# Editing a nanobody against an MPN domain protein

The starting design is a 118-residue nanobody whose three CDR loops rest against a helix and the neighboring loops of an MPN domain-containing protein from Erythrobacteraceae. Every structure and binding effect described here comes from computation, not experiment.

Target sequence: MADHLSPLIGVEAEDVAGHLIARFGTIARALEASPEALEVTLADFSTAATKICAARNLMKFAGNEKLVGCEVQPDDVGLHEHLRSKLNNPVEERMHAVFLDRANMYLSSETVARGSSSGLLLRIRHLVHRALDLGASKLLIAHNHPSGDCTPSQADRTSTEKFVEIAGALDLEIVDHLIVSTDGTFSLKQGRKL

Starting nanobody: EVQLVESGGGLVQAGGSLRLSCAASGSTYNPGQQRWYRQAPGKQRELVASIRTDGSTNYVDSVKGRFTISRDNAENTLYLQMNSLKPEDTAVYYCWDRGIWNGDTEYWGQGTQVTVSS

Structure prediction before any mutation:
Amino acid sequence: MADHLSPLIGVEAEDVAGHLIARFGTIARALEASPEALEVTLADFSTAATKICAARNLMKFAGNEKLVGCEVQPDDVGLHEHLRSKLNNPVEERMHAVFLDRANMYLSSETVARGSSSGLLLRIRHLVHRALDLGASKLLIAHNHPSGDCTPSQADRTSTEKFVEIAGALDLEIVDHLIVSTDGTFSLKQGRKL
Amino acid sequence: EVQLVESGGGLVQAGGSLRLSCAASGSTYNPGQQRWYRQAPGKQRELVASIRTDGSTNYVDSVKGRFTISRDNAENTLYLQMNSLKPEDTAVYYCWDRGIWNGDTEYWGQGTQVTVSS
């Protein structure tokens, strides 16, 4: 692992990798950490946190480029690859939103944390605000199940119903809610695994 | 395609109870809001009870306190427990289902007859 960090971090790469693994358990979890958490963890390494955050942002930008200029449909292989890259979290559930225009063309996307039940309305408000800023007419949402089972829970169904109602009142169409896991992808709109 | 099949209807004396069931089948079944309707002879079909995905319920005033709507998600079955039945509850009872999205296909059962004798 230090070999992959050495071109970015330099001679301190082995020590940096050790601190990341000690604090976060895996490099994958370290790459999902906030900039603040990385700065605290790597306080003894002057620019390491900044360099790691920059590399993460480049990877996120590159991942989004596969959808730029493309029509997006819930069963597209390219969409599913995009979702797996954004939602591959073995510990936590995350939500990913893909913002679309009236013609289903990709505008932007965003990954947000899934919080407690009190966070659902804040997530909806945030995503609606982003959609209005982007001029989006449609939103495709997805989240992961770290368990590996993409079967929807009752909470998934309830939150989706609320999201569809709120967004629809603002003329924002929720085109689907996809649940992503190692087992596959489940479409709540179609009621089946894709 | 989704199919809804009601059962549990029949003849019962006033003051009695019945439990209606609505079994859903189909590979693409994805229930949203679910409802019971009824239609008495010569009358318009009316909403009796509804249940949303979060379990919240609503009832027409004439059945409040007597009827309870519920569902079993594992069995894909909707229920209507009808207590303290009255002759005016005599009707064909229909289950109704629509998916979570507005504009999803609405599904209706074929209906089950409930007859309450005085």

Numbering runs sequentially along each chain, without an antibody scheme. Here, residues numbered above 150 are the target's, and the rest are the binder's.

In CDR1, Asn30 hydrogen-bonds to Arg157 and the backbone of Leu188. In CDR2, Arg52 forms a salt bridge with Glu165, while Thr53 hydrogen-bonds to Gln154, Thr158 and Glu161. In CDR3, Ile100 lies along the helix, and Trp101 sits among Thr160, Val164, Ile174, Asp176, Leu188 and Lys189.

Each mutant is made from, and compared with, the template: the best design so far.

## Asp54 to Val, Trp101 to Gln

Q: Does changing Asp54 to Val and Trp101 to Gln affect binding?

A: It seems to: predicted binding weakens, and the mutant has no reliable placement. In the template, Asp54 touches Thr158, while Trp101 fills a broad patch and hydrogen-bonds to the Ile174 backbone. Small, polar glutamine probably cannot replace that ring, though either edit could be responsible.

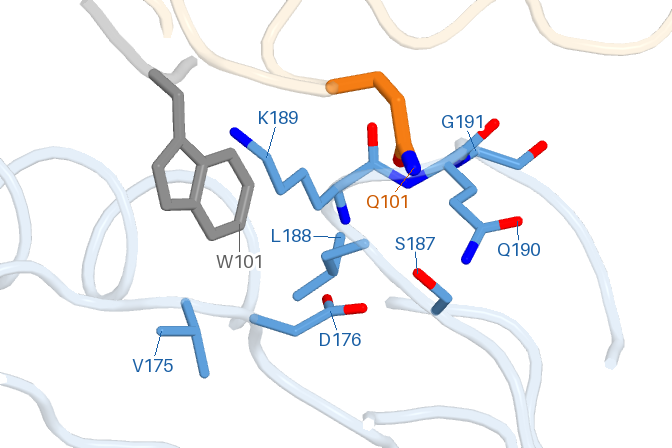
Trp101 to Gln, overlaid on the template's pose near Asp176, Leu188 and Lys189, with the old side chain gray, the new one orange and target residues blue. Only one of the repeated predictions is pictured each time, with dashes for its possible hydrogen bonds; the discussion ignores those that don't recur across predictions.

## Ser27 to Gln, Ile100 to Asn

Q: What consequence do Ser27 to Gln and Ile100 to Asn have for binding?

A: Binding is predicted to become weaker, with no dependable pose. Ser27 only grazes Gly191, whereas Ile100 rests against Arg157, Thr160 and Glu161. Even charged side chains have nonpolar stems, which asparagine may cover less well than isoleucine.

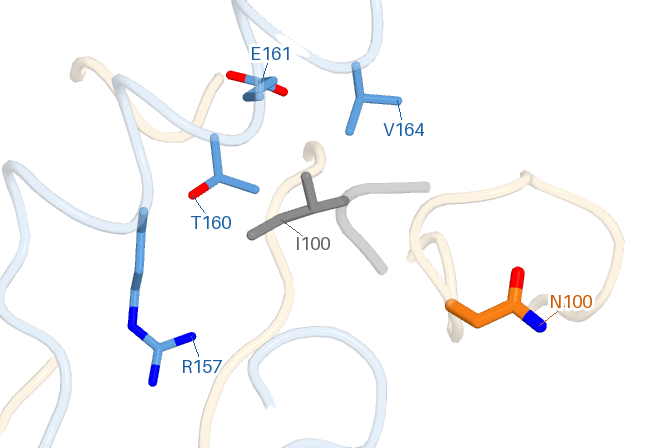
Ile100 to Asn, overlaid on the template's pose beside Arg157, Thr160, Glu161 and Val164.

## Ile100 to Val, Trp101 to Phe

Q: With Ile100 to Val and Trp101 to Phe, is the mutant a tighter or looser binder?

A: Neither; predicted affinity roughly matches the template's. Phe101 keeps tryptophan's neighbors and adds His177, but cannot make the hydrogen bond to Ile174. Val100 retains only Glu161, and Thr53 loses its bond to Thr158. Aromatic coverage at 101 appears to matter more than the hydrogen bond. The template stays.

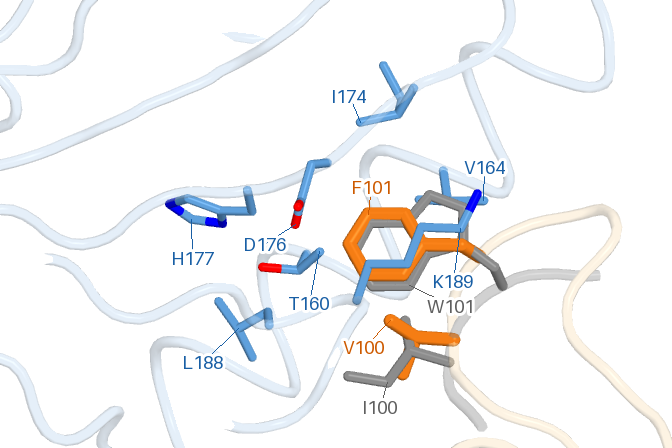
Trp101 to Phe and Ile100 to Val, with Thr160, Val164, Ile174, His177 and Leu188.

## Asp54 to Lys, Ile100 to Trp

Q: Which way does affinity move with Asp54 to Lys and Ile100 to Trp?

A: Downward, by prediction, and the binder's position becomes uncertain. Lysine reverses the charge beside Thr158, and tryptophan puts a large ring where isoleucine meets the helix. Crowding is plausible, but the two effects cannot be separated.

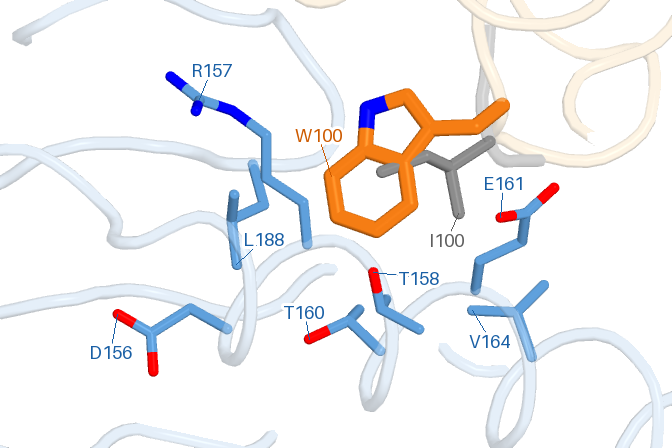
Ile100 to Trp, with Arg157, Thr160, Glu161 and Val164.

## Arg52 to Val, Asp104 to Asn

Q: Does changing Arg52 to Val and Asp104 to Asn alter binding?

A: Apparently so: modelled binding weakens, and no trustworthy pose emerges. Valine cannot form Arg52's salt bridge with Glu165, and asparagine removes a negative charge from the edge of Lys189. Either charge may help steady the starting arrangement.

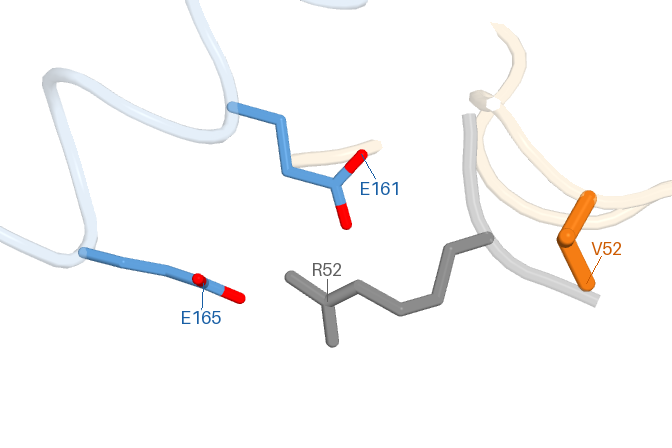
Arg52 to Val, with Glu161 and Glu165.

## Ser27 to Thr, Asn30 to His

Q: What do Ser27 to Thr and Asn30 to His do to binding?

A: Binding is expected to become weaker, and the mutant cannot be placed with confidence. Ser27 is peripheral, near Gly191, but Asn30 links Arg157 to the Leu188 backbone. Histidine may fit that spot poorly in this pose, although the threonine could also contribute.

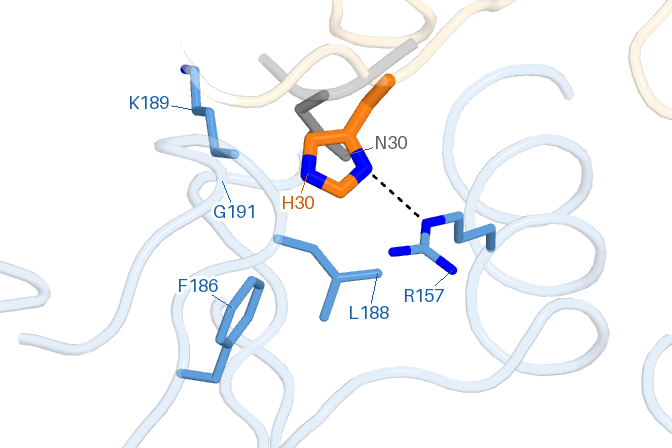
Asn30 to His, with Arg157, Phe186, Leu188 and Gly191.

## Asn30 to Ile, Gln33 to Leu, Trp101 to Asn

Q: Do Asn30 to Ile, Gln33 to Leu and Trp101 to Asn give a tighter or looser binder?

A: Looser, as modelled, without a settled pose. The edits remove Asn30's hydrogen-bonding amide, replace Gln33 at the fringe of Glu161, and strip out Trp101's ring. The result echoes the glutamine mutant at 101, but does not single out one cause.

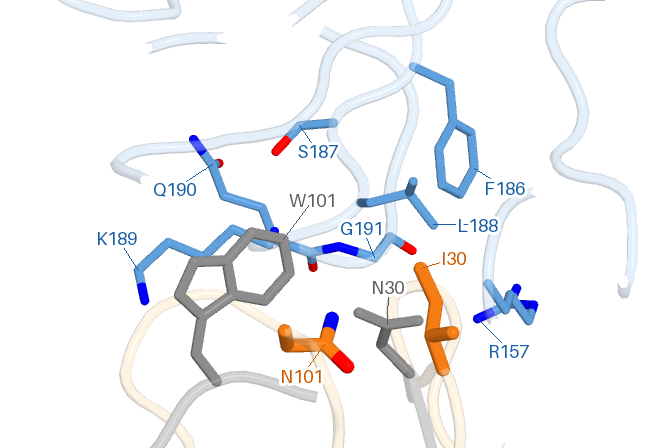
Trp101 to Asn and Asn30 to Ile, overlaid on the template's pose near Arg157, Leu188, Lys189 and Gly191.

## Asp54 to Tyr, Ile100 to Arg

Q: Where does affinity go with Asp54 to Tyr and Ile100 to Arg?

A: Predicted affinity moves downward, and the pose is again unreliable. Tyrosine adds bulk beside Thr158. Arginine at 100 could in principle pair with Glu161, but also brings positive charge toward Arg157. So far, only mutants with a compact, nonpolar residue at 100 hold up, though the others all carry a second edit.

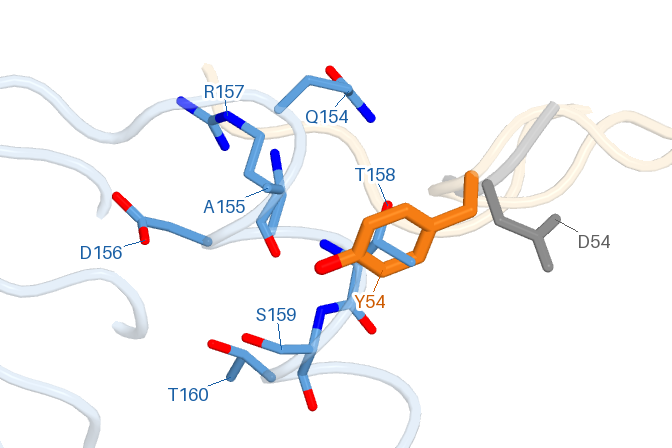
Asp54 to Tyr, overlaid on the template's pose near Gln154, Arg157 and Thr158.

## Pro31 to Ile

Q: Does Pro31 to Ile affect how the binder holds the target?

A: It seems to: predicted binding improves greatly. Proline only brushes Arg157, whereas isoleucine nestles among Arg157, Thr160, Glu161 and Leu188. The binder shifts, bringing Thr28 against Gln190, Thr53 against Arg157 and Ile100 against Val164.

The shift costs Arg52's salt bridge and Thr53's backbone hydrogen bonds to Thr158 and Glu161. Filling this space with a branched nonpolar side chain appears to outweigh those losses, and removing proline may also free the loop. This mutant becomes the template.

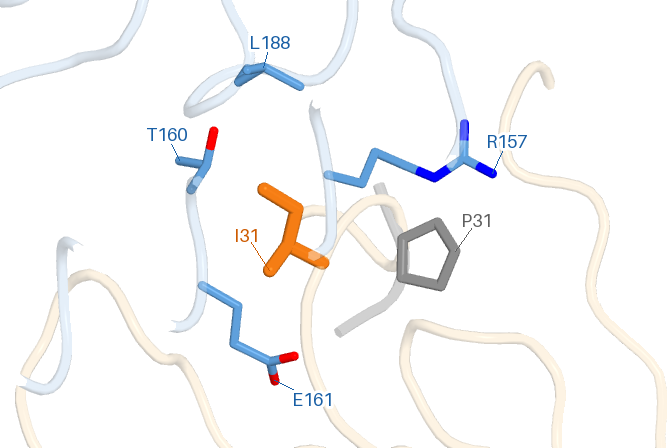
Pro31 to Ile, with Arg157, Thr160, Glu161 and Leu188.

## Asn30 to Gln, Gln33 to Glu

Q: What follows for binding from Asn30 to Gln and Gln33 to Glu?

A: Binding is predicted to become stronger. The longer Gln30 gives up the hydrogen bond to Leu188, but reaches Phe186 while staying against Gly191. Position 33 makes no lasting contact before or after. The added reach is a plausible explanation, though neither edit is tested alone. Both enter the template.

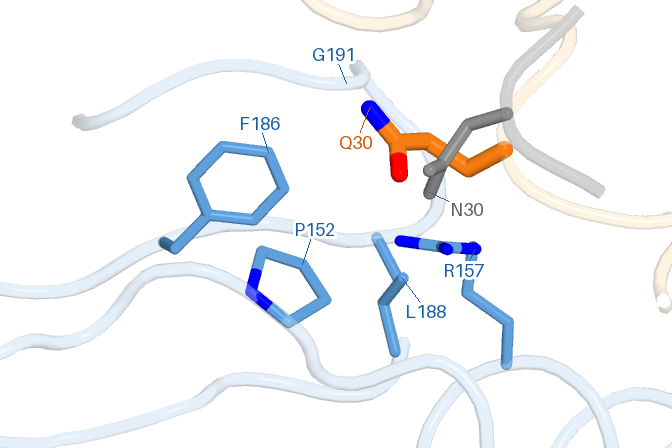
Asn30 to Gln, with Arg157, Phe186, Leu188 and Gly191.

## Ile100 to Val

Q: Relative to the template, is the Ile100 to Val mutant tighter or looser?

A: Neither; computed affinity is about the same. Valine keeps Val164 and trades Glu161 for Glu165, while Thr28 picks up Gly191. Isoleucine's extra carbon seems dispensable here. The template keeps Ile100.

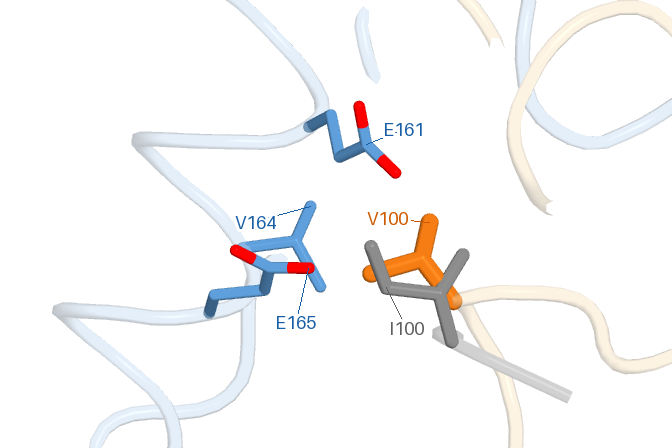
Ile100 to Val, with Glu161, Val164 and Glu165.

## Thr28 to Asn, Asp54 to Gly

Q: In which direction do Thr28 to Asn and Asp54 to Gly move affinity?

A: Downward, in the prediction. Asn28 leaves Gln190 to touch Gly191 and hydrogen-bond to the Leu188 backbone, while Gln30 loses both Phe186 and Gly191. Gly54 retains only a faint contact with Gln154, dropping Thr158. The new hydrogen bond may come at the expense of Gln30's packing, though glycine's flexibility could also hurt.

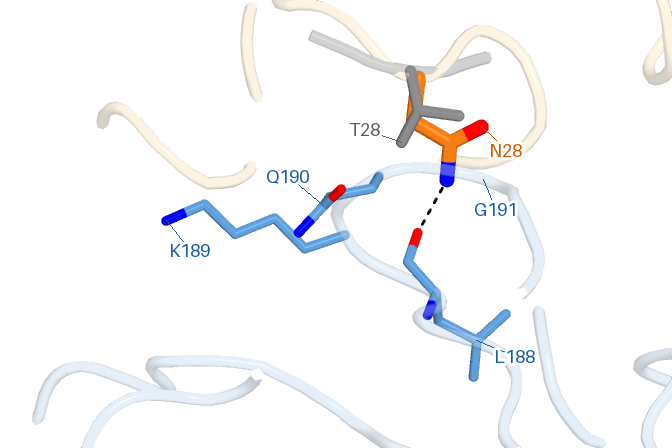
Thr28 to Asn, with Leu188, Lys189, Gln190 and Gly191.

## Gln30 to Ala

Q: Does Gln30 to Ala make a difference to binding?

A: It appears to: modelled binding weakens. Ala30 gains a backbone hydrogen bond to Arg157 but no longer reaches Phe186 or Gly191. As a lone edit, it shows that the side chain at 30 matters, most likely by covering that surface.

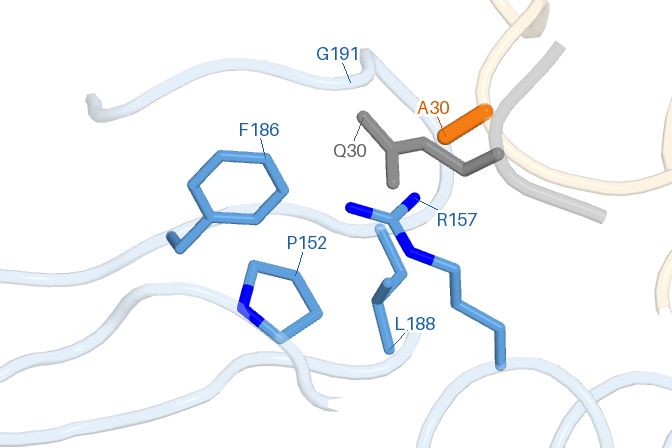
Gln30 to Ala, with Arg157, Phe186 and Gly191.

## Gln30 to Ala, Gln34 to Asn, Ile100 to Val

Q: What is the effect of combining Gln30 to Ala, Gln34 to Asn and Ile100 to Val?

A: Binding is expected to become weaker. Ala30 again exchanges Phe186 and Gly191 for the backbone bond to Arg157. Position 34 stays clear of the target, and Val100 adds Glu165 to Glu161 and Val164. Since alanine alone weakens predicted binding and valine alone is neutral, alanine is the likely cause.

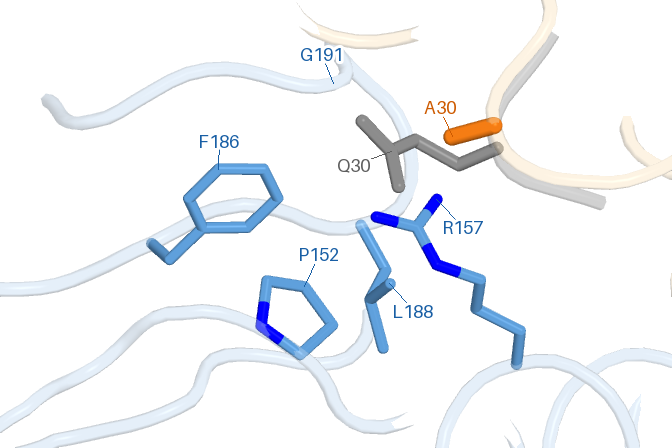
Gln30 to Ala, with Pro152, Arg157, Phe186, Leu188 and Gly191.

## Gly99 to Asp, Ile100 to Val

Q: Is the mutant with Gly99 to Asp and Ile100 to Val a tighter or looser binder?

A: Tighter, by prediction. The contacts do not explain it: position 99 has no stable contact either way, and Val100 keeps Val164 but loses Glu161. Valine alone makes little difference on this template, which points to Asp99 or the pairing. Replacing glycine may stiffen CDR3. Both edits carry forward.

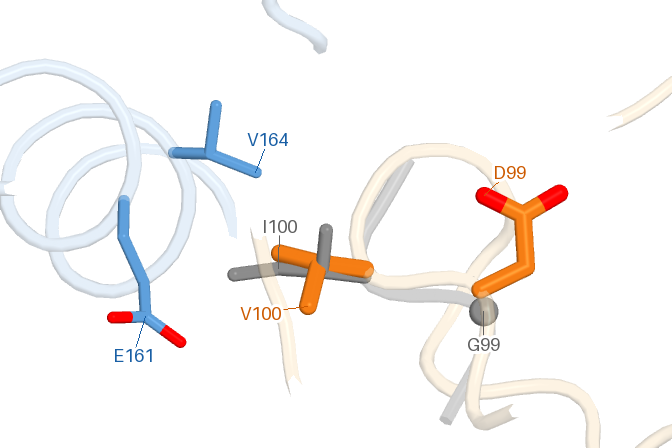
Ile100 to Val and Gly99 to Asp, with Glu161 and Val164.

## Thr28 to Gln, Thr53 to Asp

Q: Which way does affinity shift with Thr28 to Gln and Thr53 to Asp?

A: Predicted affinity falls sharply, and no credible pose remains. In the template, Thr28 rests against Gln190 and Gly191, while Thr53 leans on Arg157 and hydrogen-bonds to Gln154 and Glu161. Aspartate would replace a hydroxyl with a negative charge beside the negative Glu161. Repulsion is a likely factor, though the longer Gln28 may share the blame.

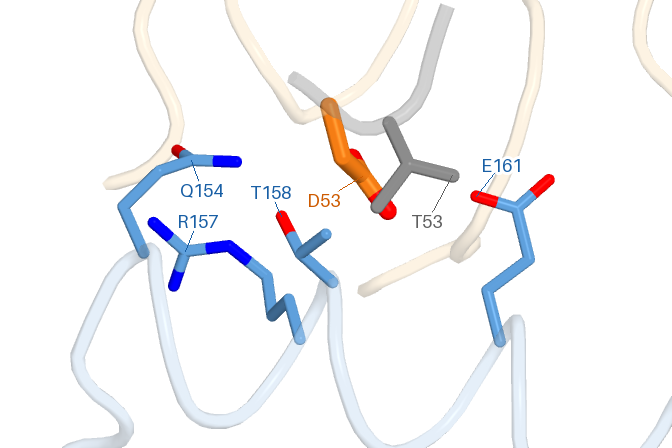
Thr53 to Asp, with Gln154, Arg157, Thr158 and Glu161.

## Gln30 to Phe, Arg52 to Lys, Asn58 to Asp

Q: Do Gln30 to Phe, Arg52 to Lys and Asn58 to Asp affect binding?

A: They seem to: predicted binding improves. Phe30 keeps glutamine's contacts with Phe186, Leu188 and Gly191, extends to Pro152 and Arg157, and makes a backbone hydrogen bond to Arg157. Ile31 gains contact with Leu188 and Val100 with Glu165, though framework Arg71 comes close to the like-charged Arg157.

Positions 52 and 58 remain off the interface. An aromatic ring filling this largely nonpolar hollow is the most natural explanation, but the edit is not isolated. All three are kept.

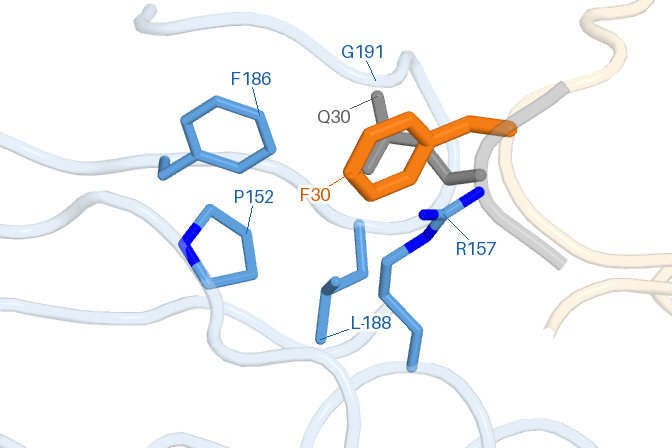
Gln30 to Phe, with Pro152, Arg157, Phe186, Leu188 and Gly191.

## The resulting design

That mutant is the best overall, with a confidently modelled interface and far stronger predicted binding than the start. It carries Asn30 to Phe, Pro31 to Ile, Gln33 to Glu, Arg52 to Lys, Asn58 to Asp, Gly99 to Asp and Ile100 to Val.

Final nanobody: EVQLVESGGGLVQAGGSLRLSCAASGSTYFIGEQRWYRQAPGKQRELVASIKTDGSTDYVDSVKGRFTISRDNAENTLYLQMNSLKPEDTAVYYCWDRDVWNGDTEYWGQGTQVTVSS

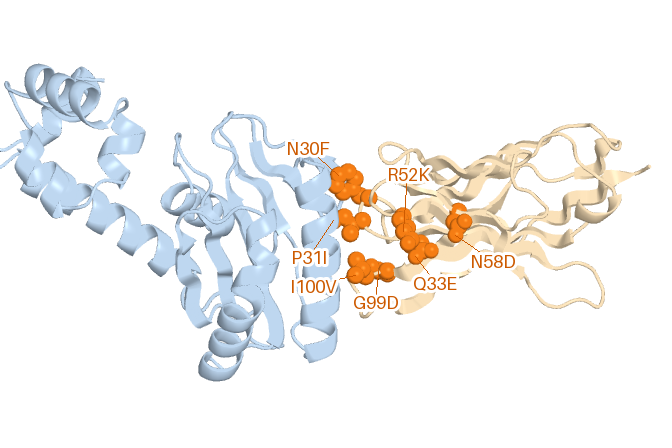
The final complex, with the target pale blue, the binder pale orange and side chains that differ from the start as orange spheres.

## What this target wants

The predictions favor nonpolar coverage of the helix and the surface around Leu188. The clearest case is branched Ile31, against Thr160, Glu161 and Leu188. Beside it, position 30 favors a side chain that reaches Phe186, with phenylalanine in the best design. Position 101 suits an aromatic ring near Val164 and Ile174, and position 100 suits compact isoleucine or valine.

Polar contacts surround this core. Thr53 hydrogen-bonds to Gln154 and Glu161, Thr28 to the Lys189 backbone, and Arg98 now supplies a salt bridge to Glu165. Asp99 seems to help indirectly. Like charges remain close between Arg71 and Arg157 and between Asp104 and Glu165; relieving them is untested in this pose.

The predictions disfavor alanine at 30. Less certainly, because the edits come in combination, they disfavor aspartate at 53, replacing Thr28 or Asp54, small polar residues at 101, and polar or bulky ones at 100. They do not favor preserving every hydrogen bond or salt bridge: the largest predicted gain gives up several while adding close nonpolar contact.